# Fitting a minibinder to ribonuclease VapC

How can a small protein grip a surface where oily side chains, exposed backbone and charges of both signs lie close together? Nonpolar groups favor burial, but every polar group buried with them gives up water and needs a partner in return. This was the problem that a site on ribonuclease VapC posed for a 92-residue minibinder.

The target sequence: MSAKPVSRYRNASGLLAALDSTHPEHEAAQEAIMAAGLLVMSPLLLAELDHVATRELGREAAVSAIDDIRGWMRRGRVSVPEITEGHLGIAQTVRSRYPALDLDLTDVVNVALAADYDTDAILTLDRRNFRAVRPLGHHKAFRVLPDDLPL

The starting binder: MSSALERLRELARRVLAALQSGDIELPPSFDSRDSPFNLYQLVFYGHLLVEAERGDEDARRDLERFDRWAERRIRRHPEEVERFLREQLGRF

All structures and effects on binding were computed, not measured, and reflect how a predictive model judged the interface.

At the start, a binder loop lay against target Gly37, Leu38, Tyr117 and Arg143. The binder's second helix met target Trp72, Arg75 and Arg77, and its third reached target Glu31, Met34 and Ala35. Each design was made from the current lead and compared with it.

## The binder loop and its neighbors

The first design made the loop swap Arg33Lys, and predicted binding was essentially unchanged. The arginine had rested against target Arg143 despite their shared positive charge. Lysine gave up that packing but kept the like charges close, so the electrostatics probably changed little. The starting binder remained the current lead.

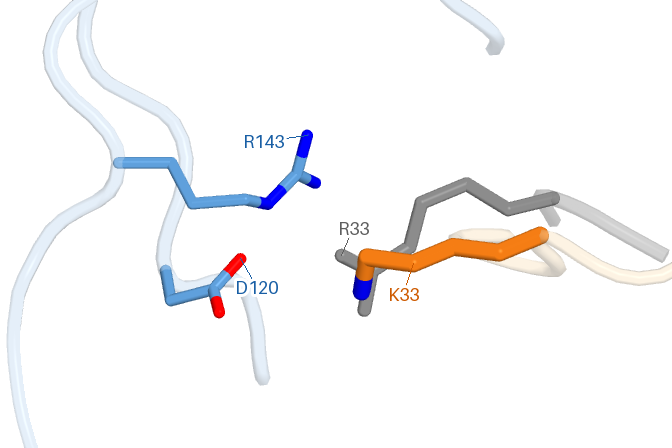
Arg33Lys near target Asp120 and Arg143, with the old side chain gray, the new one orange and target residues blue. In every panel, a dashed line is a polar contact in that particular model; only those that persist from model to model count as bonds in the text.

Next came Phe30Lys in the loop with Trp69Arg in helix 3, which greatly reduced predicted binding. Phe30 had covered target Gly37, Leu38, Val40, Tyr117 and Thr119, while Trp69 had hydrogen-bonded to target Glu31 and lain across Met34 and Ala35. With both rings replaced by flexible cations, the binder could not be placed reliably, and neither swap could be blamed alone.

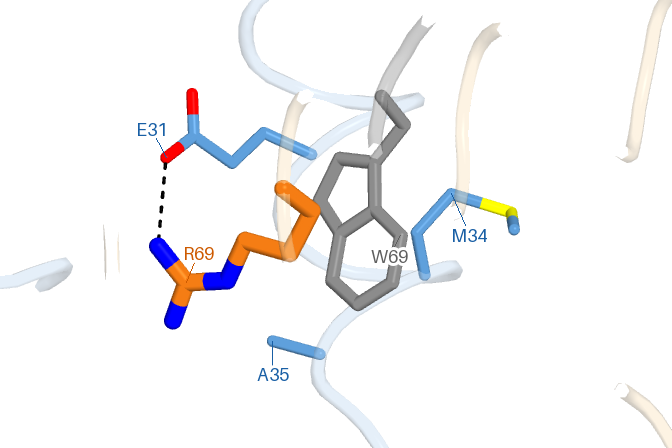
Trp69Arg with target Glu31, Met34 and Ala35.

Pairing Phe30Glu with Asn38Met, both in the loop, improved predicted binding. Glu30 held no lasting contact with the target, but Met38 settled against target Ala36 and Gly37, which asparagine had only grazed. That nonpolar packing may have helped, although the swaps were not separated. The phenylalanine was evidently dispensable here, and both swaps entered the current lead.

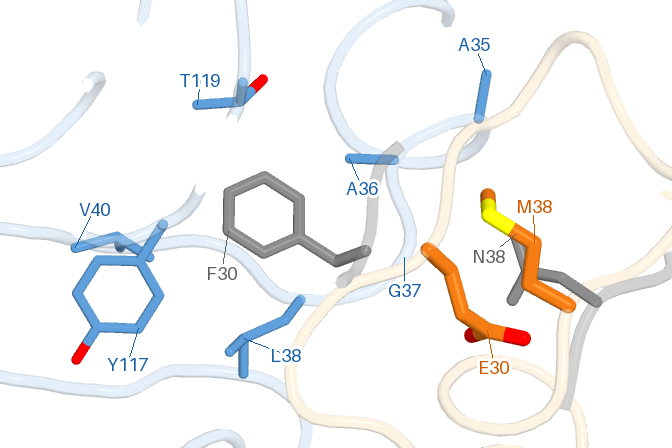
Asn38Met and Phe30Glu with target Ala36, Gly37, Leu38 and Tyr117.

Arg33Met in the loop and Phe66Gln in helix 3 together reduced predicted binding. In the current lead, Arg33 formed a salt bridge with target Asp120, whereas neutral methionine found no stable partner. Phe66 had pressed against target Met34, which the polar glutamine scarcely reached. Either loss could have outweighed any relief from removing a positive charge near target Arg143.

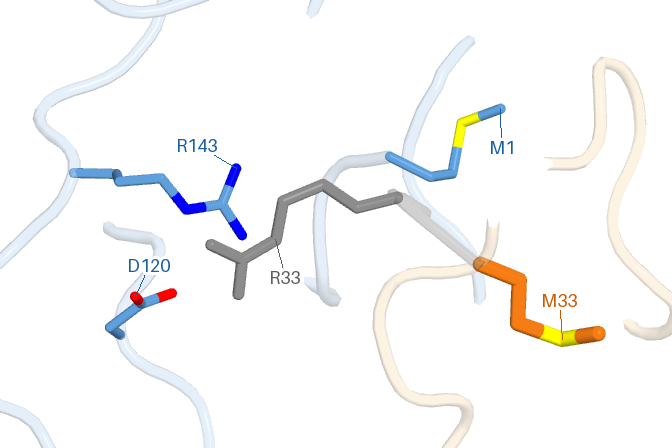
Arg33Met with target Asp120 and Arg143.

## Helix 3 at target Glu31 and Met34

Predicted binding was reduced when Ser29Lys in the loop accompanied Trp69Phe. Lys29 made fuller contact with target Tyr117 and Asp118 than serine had. Phe69 still covered target Met34 and Ala35, but it lacked the indole NH that had bonded to Glu31. Binder Gln41 also lost its hydrogen bond to the backbone of target Ala36, so the missing polar links offered a plausible explanation.

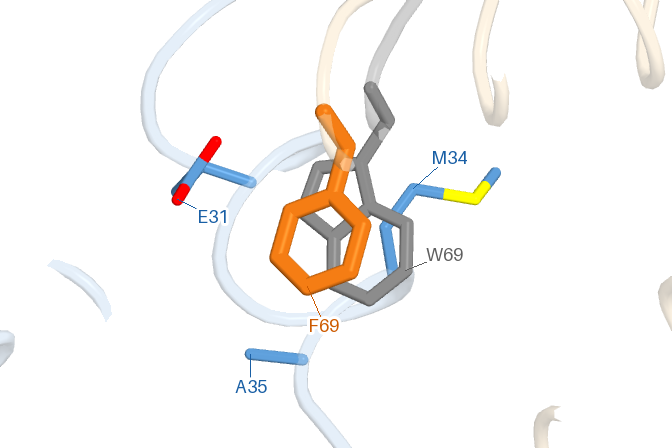
Trp69Phe with target Glu31, Met34 and Ala35.

A design combining Leu48Ile in helix 2 with Trp69Ala showed sharply reduced predicted binding. Isoleucine stayed against target Arg75, as leucine had. Alanine retained contact with target Met34 but lost both Ala35 and the bond to Glu31. Shrinking an indole to a methyl group seemed the likelier cause, though isoleucine's branching near the backbone may also have suited the helix less.

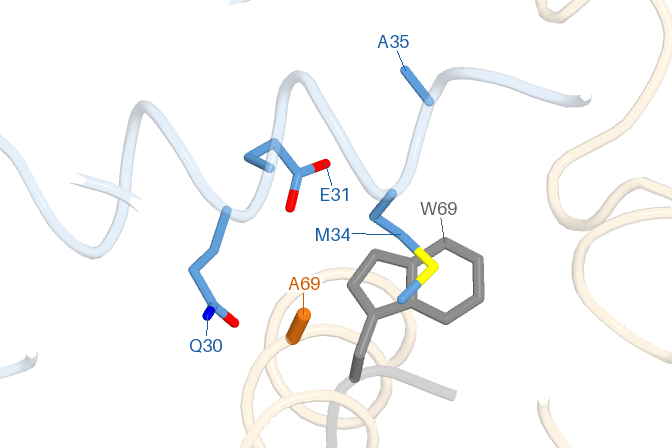
Trp69Ala with target Gln30, Glu31, Met34 and Ala35.

## Around target Arg75 and Gly37

With Pro28Met in the loop and Leu48Asp in helix 2, predicted binding was greatly reduced. Pro28 had only brushed target Leu38 and Tyr117, and Leu48 had leaned on target Arg75. Aspartate might seem a natural partner for arginine, but it offers little nonpolar surface and favors helices less, while removing proline can loosen a loop. No dependable arrangement of the complex emerged to distinguish these possibilities.

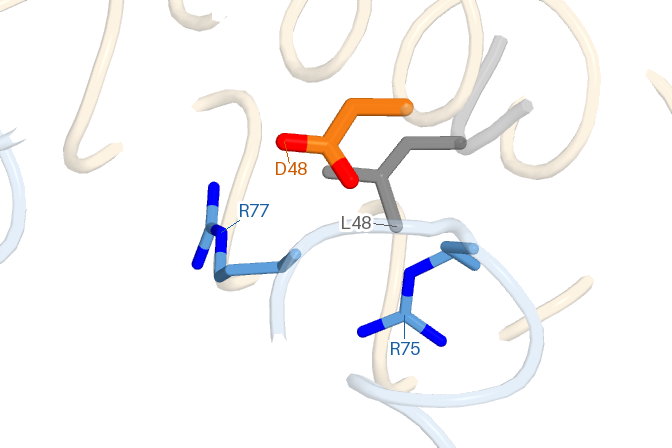
Leu48Asp with target Arg75 and Arg77.

The single swap Ala59Tyr, in helix 3, strongly reduced predicted binding. Alanine had made only glancing contact with target Arg75, and with tyrosine the binder's placement became uncertain. One reasonable inference was that this position had no room for a large ring.

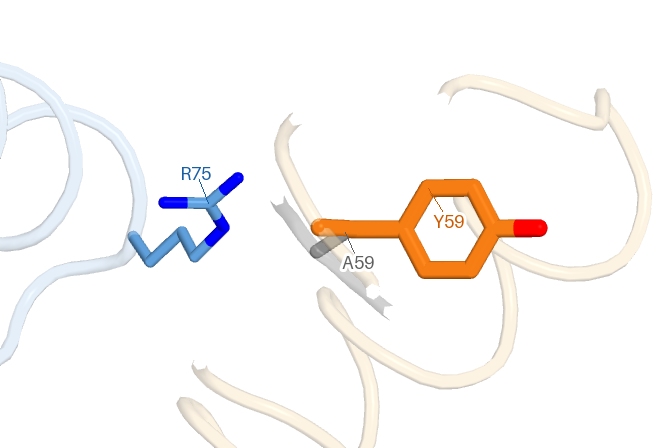
Ala59Tyr with target Arg75.

Met38Pro in the loop and Arg65Asn in helix 3 gave improved predicted binding. Proline kept methionine's contact with target Gly37, while binder Ser32 took over the packing against target Ala36. Arg65 had skimmed target Gln30 and Met34, and asparagine skimmed only Met34. Proline restricts the backbone and may have steadied a useful loop shape, but its contribution was not isolated. Both swaps were carried forward.

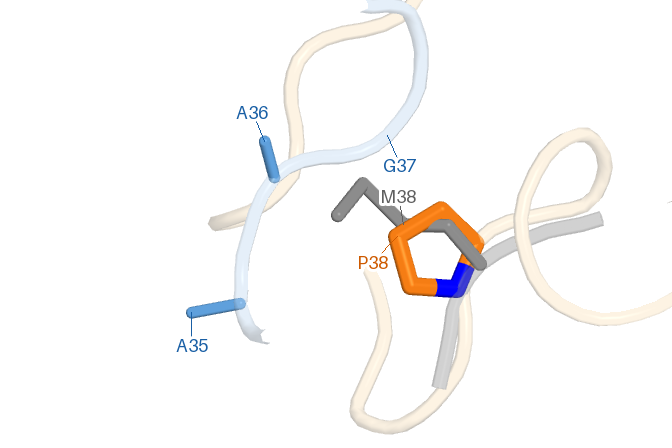
Met38Pro with target Ala35, Ala36 and Gly37.

Ala59Gly, made alone, improved predicted binding and joined the current lead. Like alanine, glycine hardly met target Arg75. Elsewhere, binder Glu51 lost its packing against that arginine, and binder Asp62 lost a hydrogen bond to target Trp72, so the contacts did not explain the gain. Taken with the tyrosine result, it suggested that less bulk suited position 59.

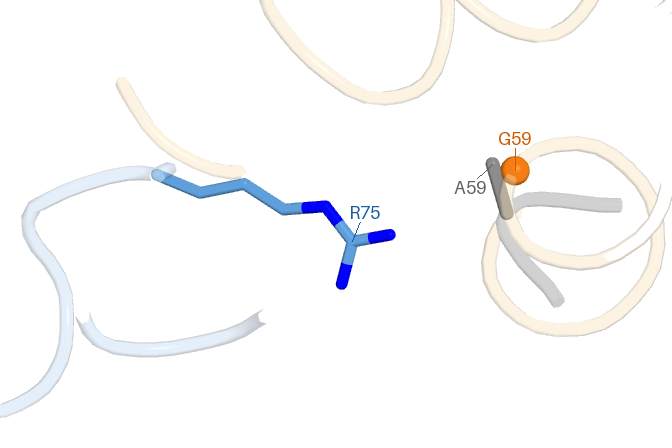
Ala59Gly with target Arg75.

In helix 2, Phe44Tyr reduced predicted binding by a wide margin. Both rings nestled against target Trp72, Arg75 and Arg77, so the contact partners gave no reason for the difference. The only addition was a hydroxyl group, which perhaps crowded the site or shed water without gaining a hydrogen bond.

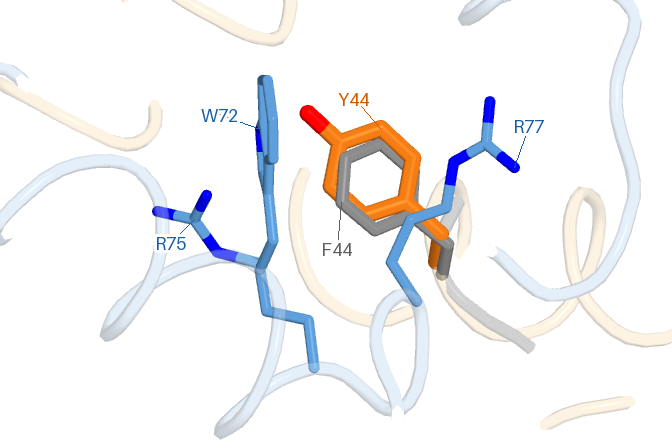
Phe44Tyr with target Trp72, Arg75 and Arg77.

## The aromatic faces of helices 2 and 3

Asn65Arg and Trp69Arg, both in helix 3, left predicted binding greatly reduced. The restored Arg65 had no persistent target contact. Arg69 hydrogen-bonded to target Gln30 and lay against it and Met34, giving up tryptophan's contacts with Glu31 and Ala35. Binder Phe37 gained contact with target Met34, but binder Gln41 lost its bond to the target Ala35 backbone. The new interactions apparently made poor substitutes, and arginine formed no salt bridge with target Glu31.

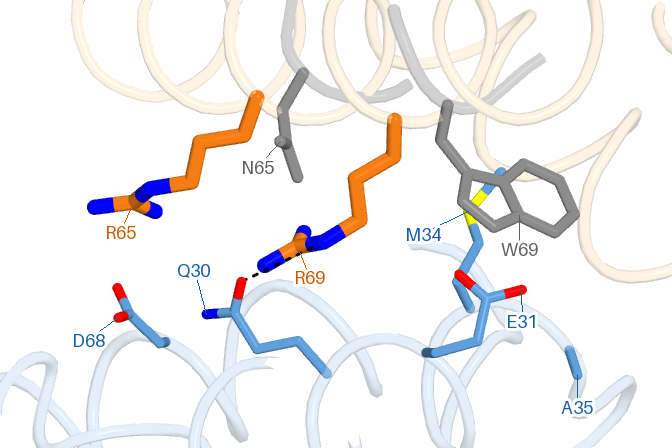
Trp69Arg and Asn65Arg with target Gln30, Glu31, Met34 and Ala35.

The next design joined Tyr40Leu in helix 2 to Phe66Glu in helix 3, and predicted binding was severely reduced. Tyr40 had covered target Gly37 and Leu38, and Phe66 had covered target Met34. The altered binder had no trustworthy docked position. Leucine lacks a flat face to lay over glycine, and glutamate is a poor companion for methionine, so either swap might have been responsible.

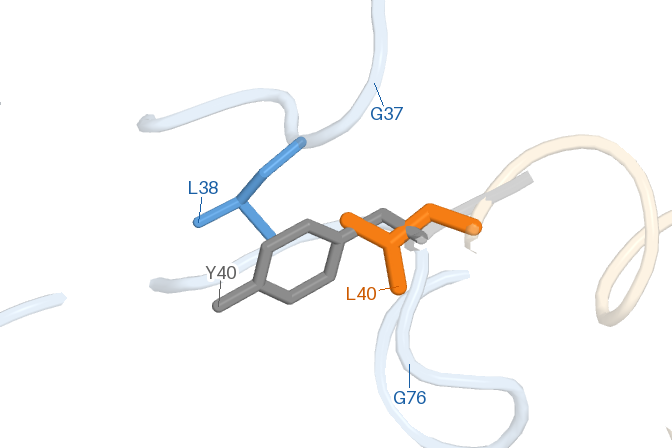
Tyr40Leu with target Gly37, Leu38 and Gly76.

The adjacent helix 2 swaps Val43Thr and Phe44Val brought a large reduction in predicted binding. Val43 had been at the fringe of target Arg75, whereas Phe44 had sat among target Trp72, Arg75 and Arg77. The new complex was too uncertain to interpret. Valine was probably too short to replace the ring, though a more polar residue at 43 could also have mattered.

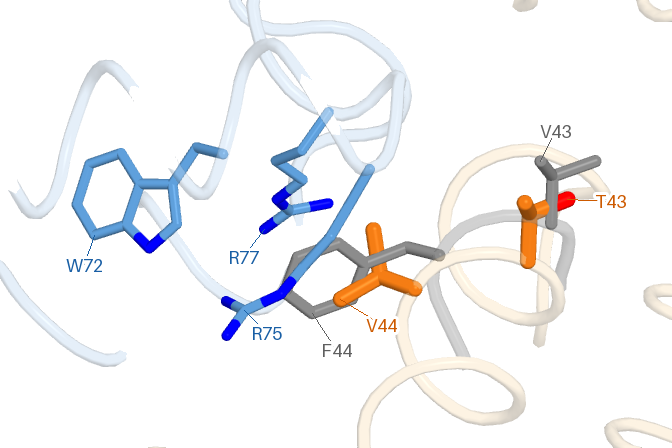
Phe44Val and Val43Thr with target Trp72, Arg75 and Arg77.

Ser29Asp in the loop, together with Trp69Tyr, reduced predicted binding. Ser29 had by now been resting on target Tyr117, and aspartate instead put a negative charge near target Asp118. Tyr69 touched target Glu31, Met34 and Ala35 but did not reproduce tryptophan's hydrogen bond. Charge repulsion and the lost bond were both credible causes.

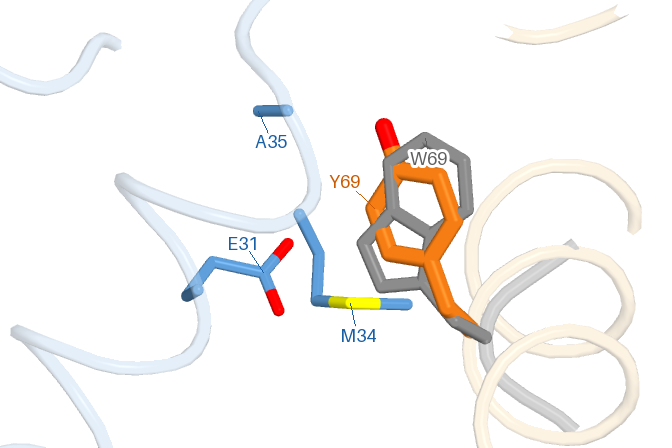
Trp69Tyr with target Glu31, Met34 and Ala35.

On its own, Phe66Leu reduced predicted binding steeply. Leucine still met target Met34, but binder Gln41 lost its hydrogen bond to the target Ala36 backbone. The larger, flatter phenylalanine may have supported the surrounding interface in a way that nonpolar character alone could not.

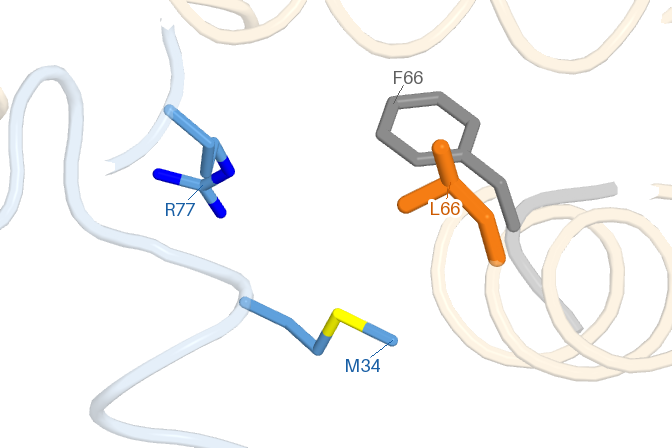
Phe66Leu with target Met34 and Arg77.

When Ser32Gly in the loop was combined with Phe44Tyr, predicted binding was reduced. Gly32 only skirted target Ala36, where serine had packed, and Tyr44 kept target Arg75 and Arg77 but lost Trp72. Binder Ser29 and Glu30 gained hydrogen bonds to the backbones of target Tyr117 and Leu38, respectively. However, binder Asp31 approached the like-charged target Asp120, and binder Gln41 lost its bonds to target Ala35 and Ala36. The penalty was smaller than for Phe44Tyr alone, suggesting that a more flexible loop partly compensated.

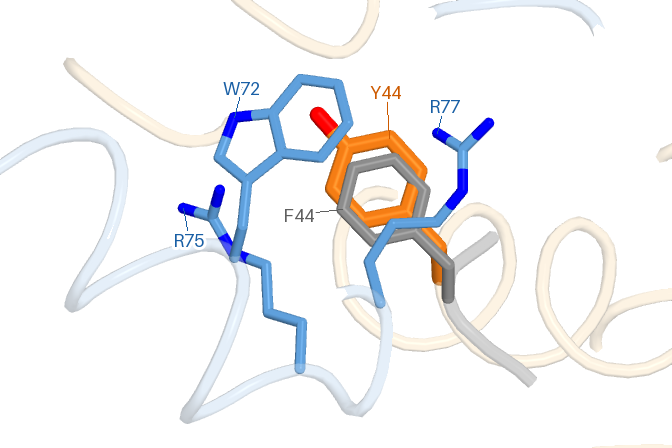
Phe44Tyr with target Trp72, Arg75 and Arg77.

## The whole interface

The best design overall was the one produced by Ala59Gly, and its predicted binding was greatly improved over the start. It carried Phe30Glu, Asn38Pro (by way of methionine), Ala59Gly and Arg65Asn, and its interface was modelled with confidence.

Its sequence: MSSALERLRELARRVLAALQSGDIELPPSEDSRDSPFPLYQLVFYGHLLVEAERGDEDGRRDLENFDRWAERRIRRHPEEVERFLREQLGRF

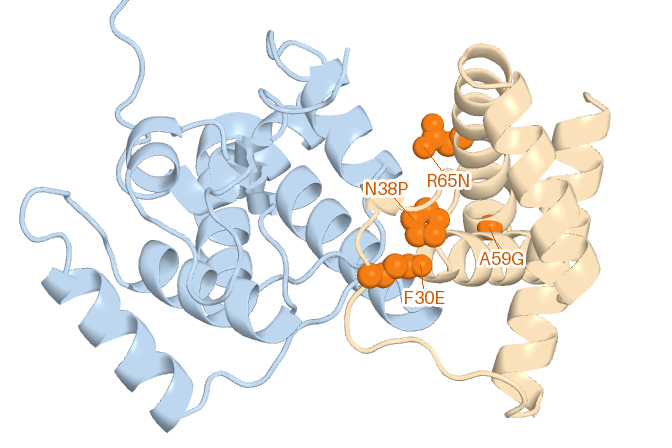
The final complex, with the target pale blue, the binder pale orange and side chains that differ from the start as orange spheres.

What did this target want from a binder? The predictions favored a set of closely fitted aromatic side chains: Phe44 among target Trp72, Arg75 and Arg77, Phe66 against target Met34, Tyr40 over target Gly37 and Leu38, and Trp69 across target Met34 and Ala35 with a hydrogen bond to Glu31. The evidence was clearest for the phenylalanines, where even conservative single swaps were costly. Every design that replaced Trp69 or Tyr40 also fell behind, but always with another swap present.

Around these rings, the favored design bonded Gln41 to the target backbone from Met34 to Ala36. It flanked target Arg75 with His47 and Leu48 and with salt bridges from Glu51 and Asp62, and it paired Arg33 with target Asp120. Of these binder positions, only 33 and 48 were varied.

At the margins, the predictions favored glycine at binder position 59 and, alongside Asn65, proline at 38. They argued against bulk at 59, an added hydroxyl at 44 and leucine at 66. Less directly, they argued against putting charges in place of the nonpolar contacts at 48, 66 and 69, even where an opposite charge on the target lay nearby.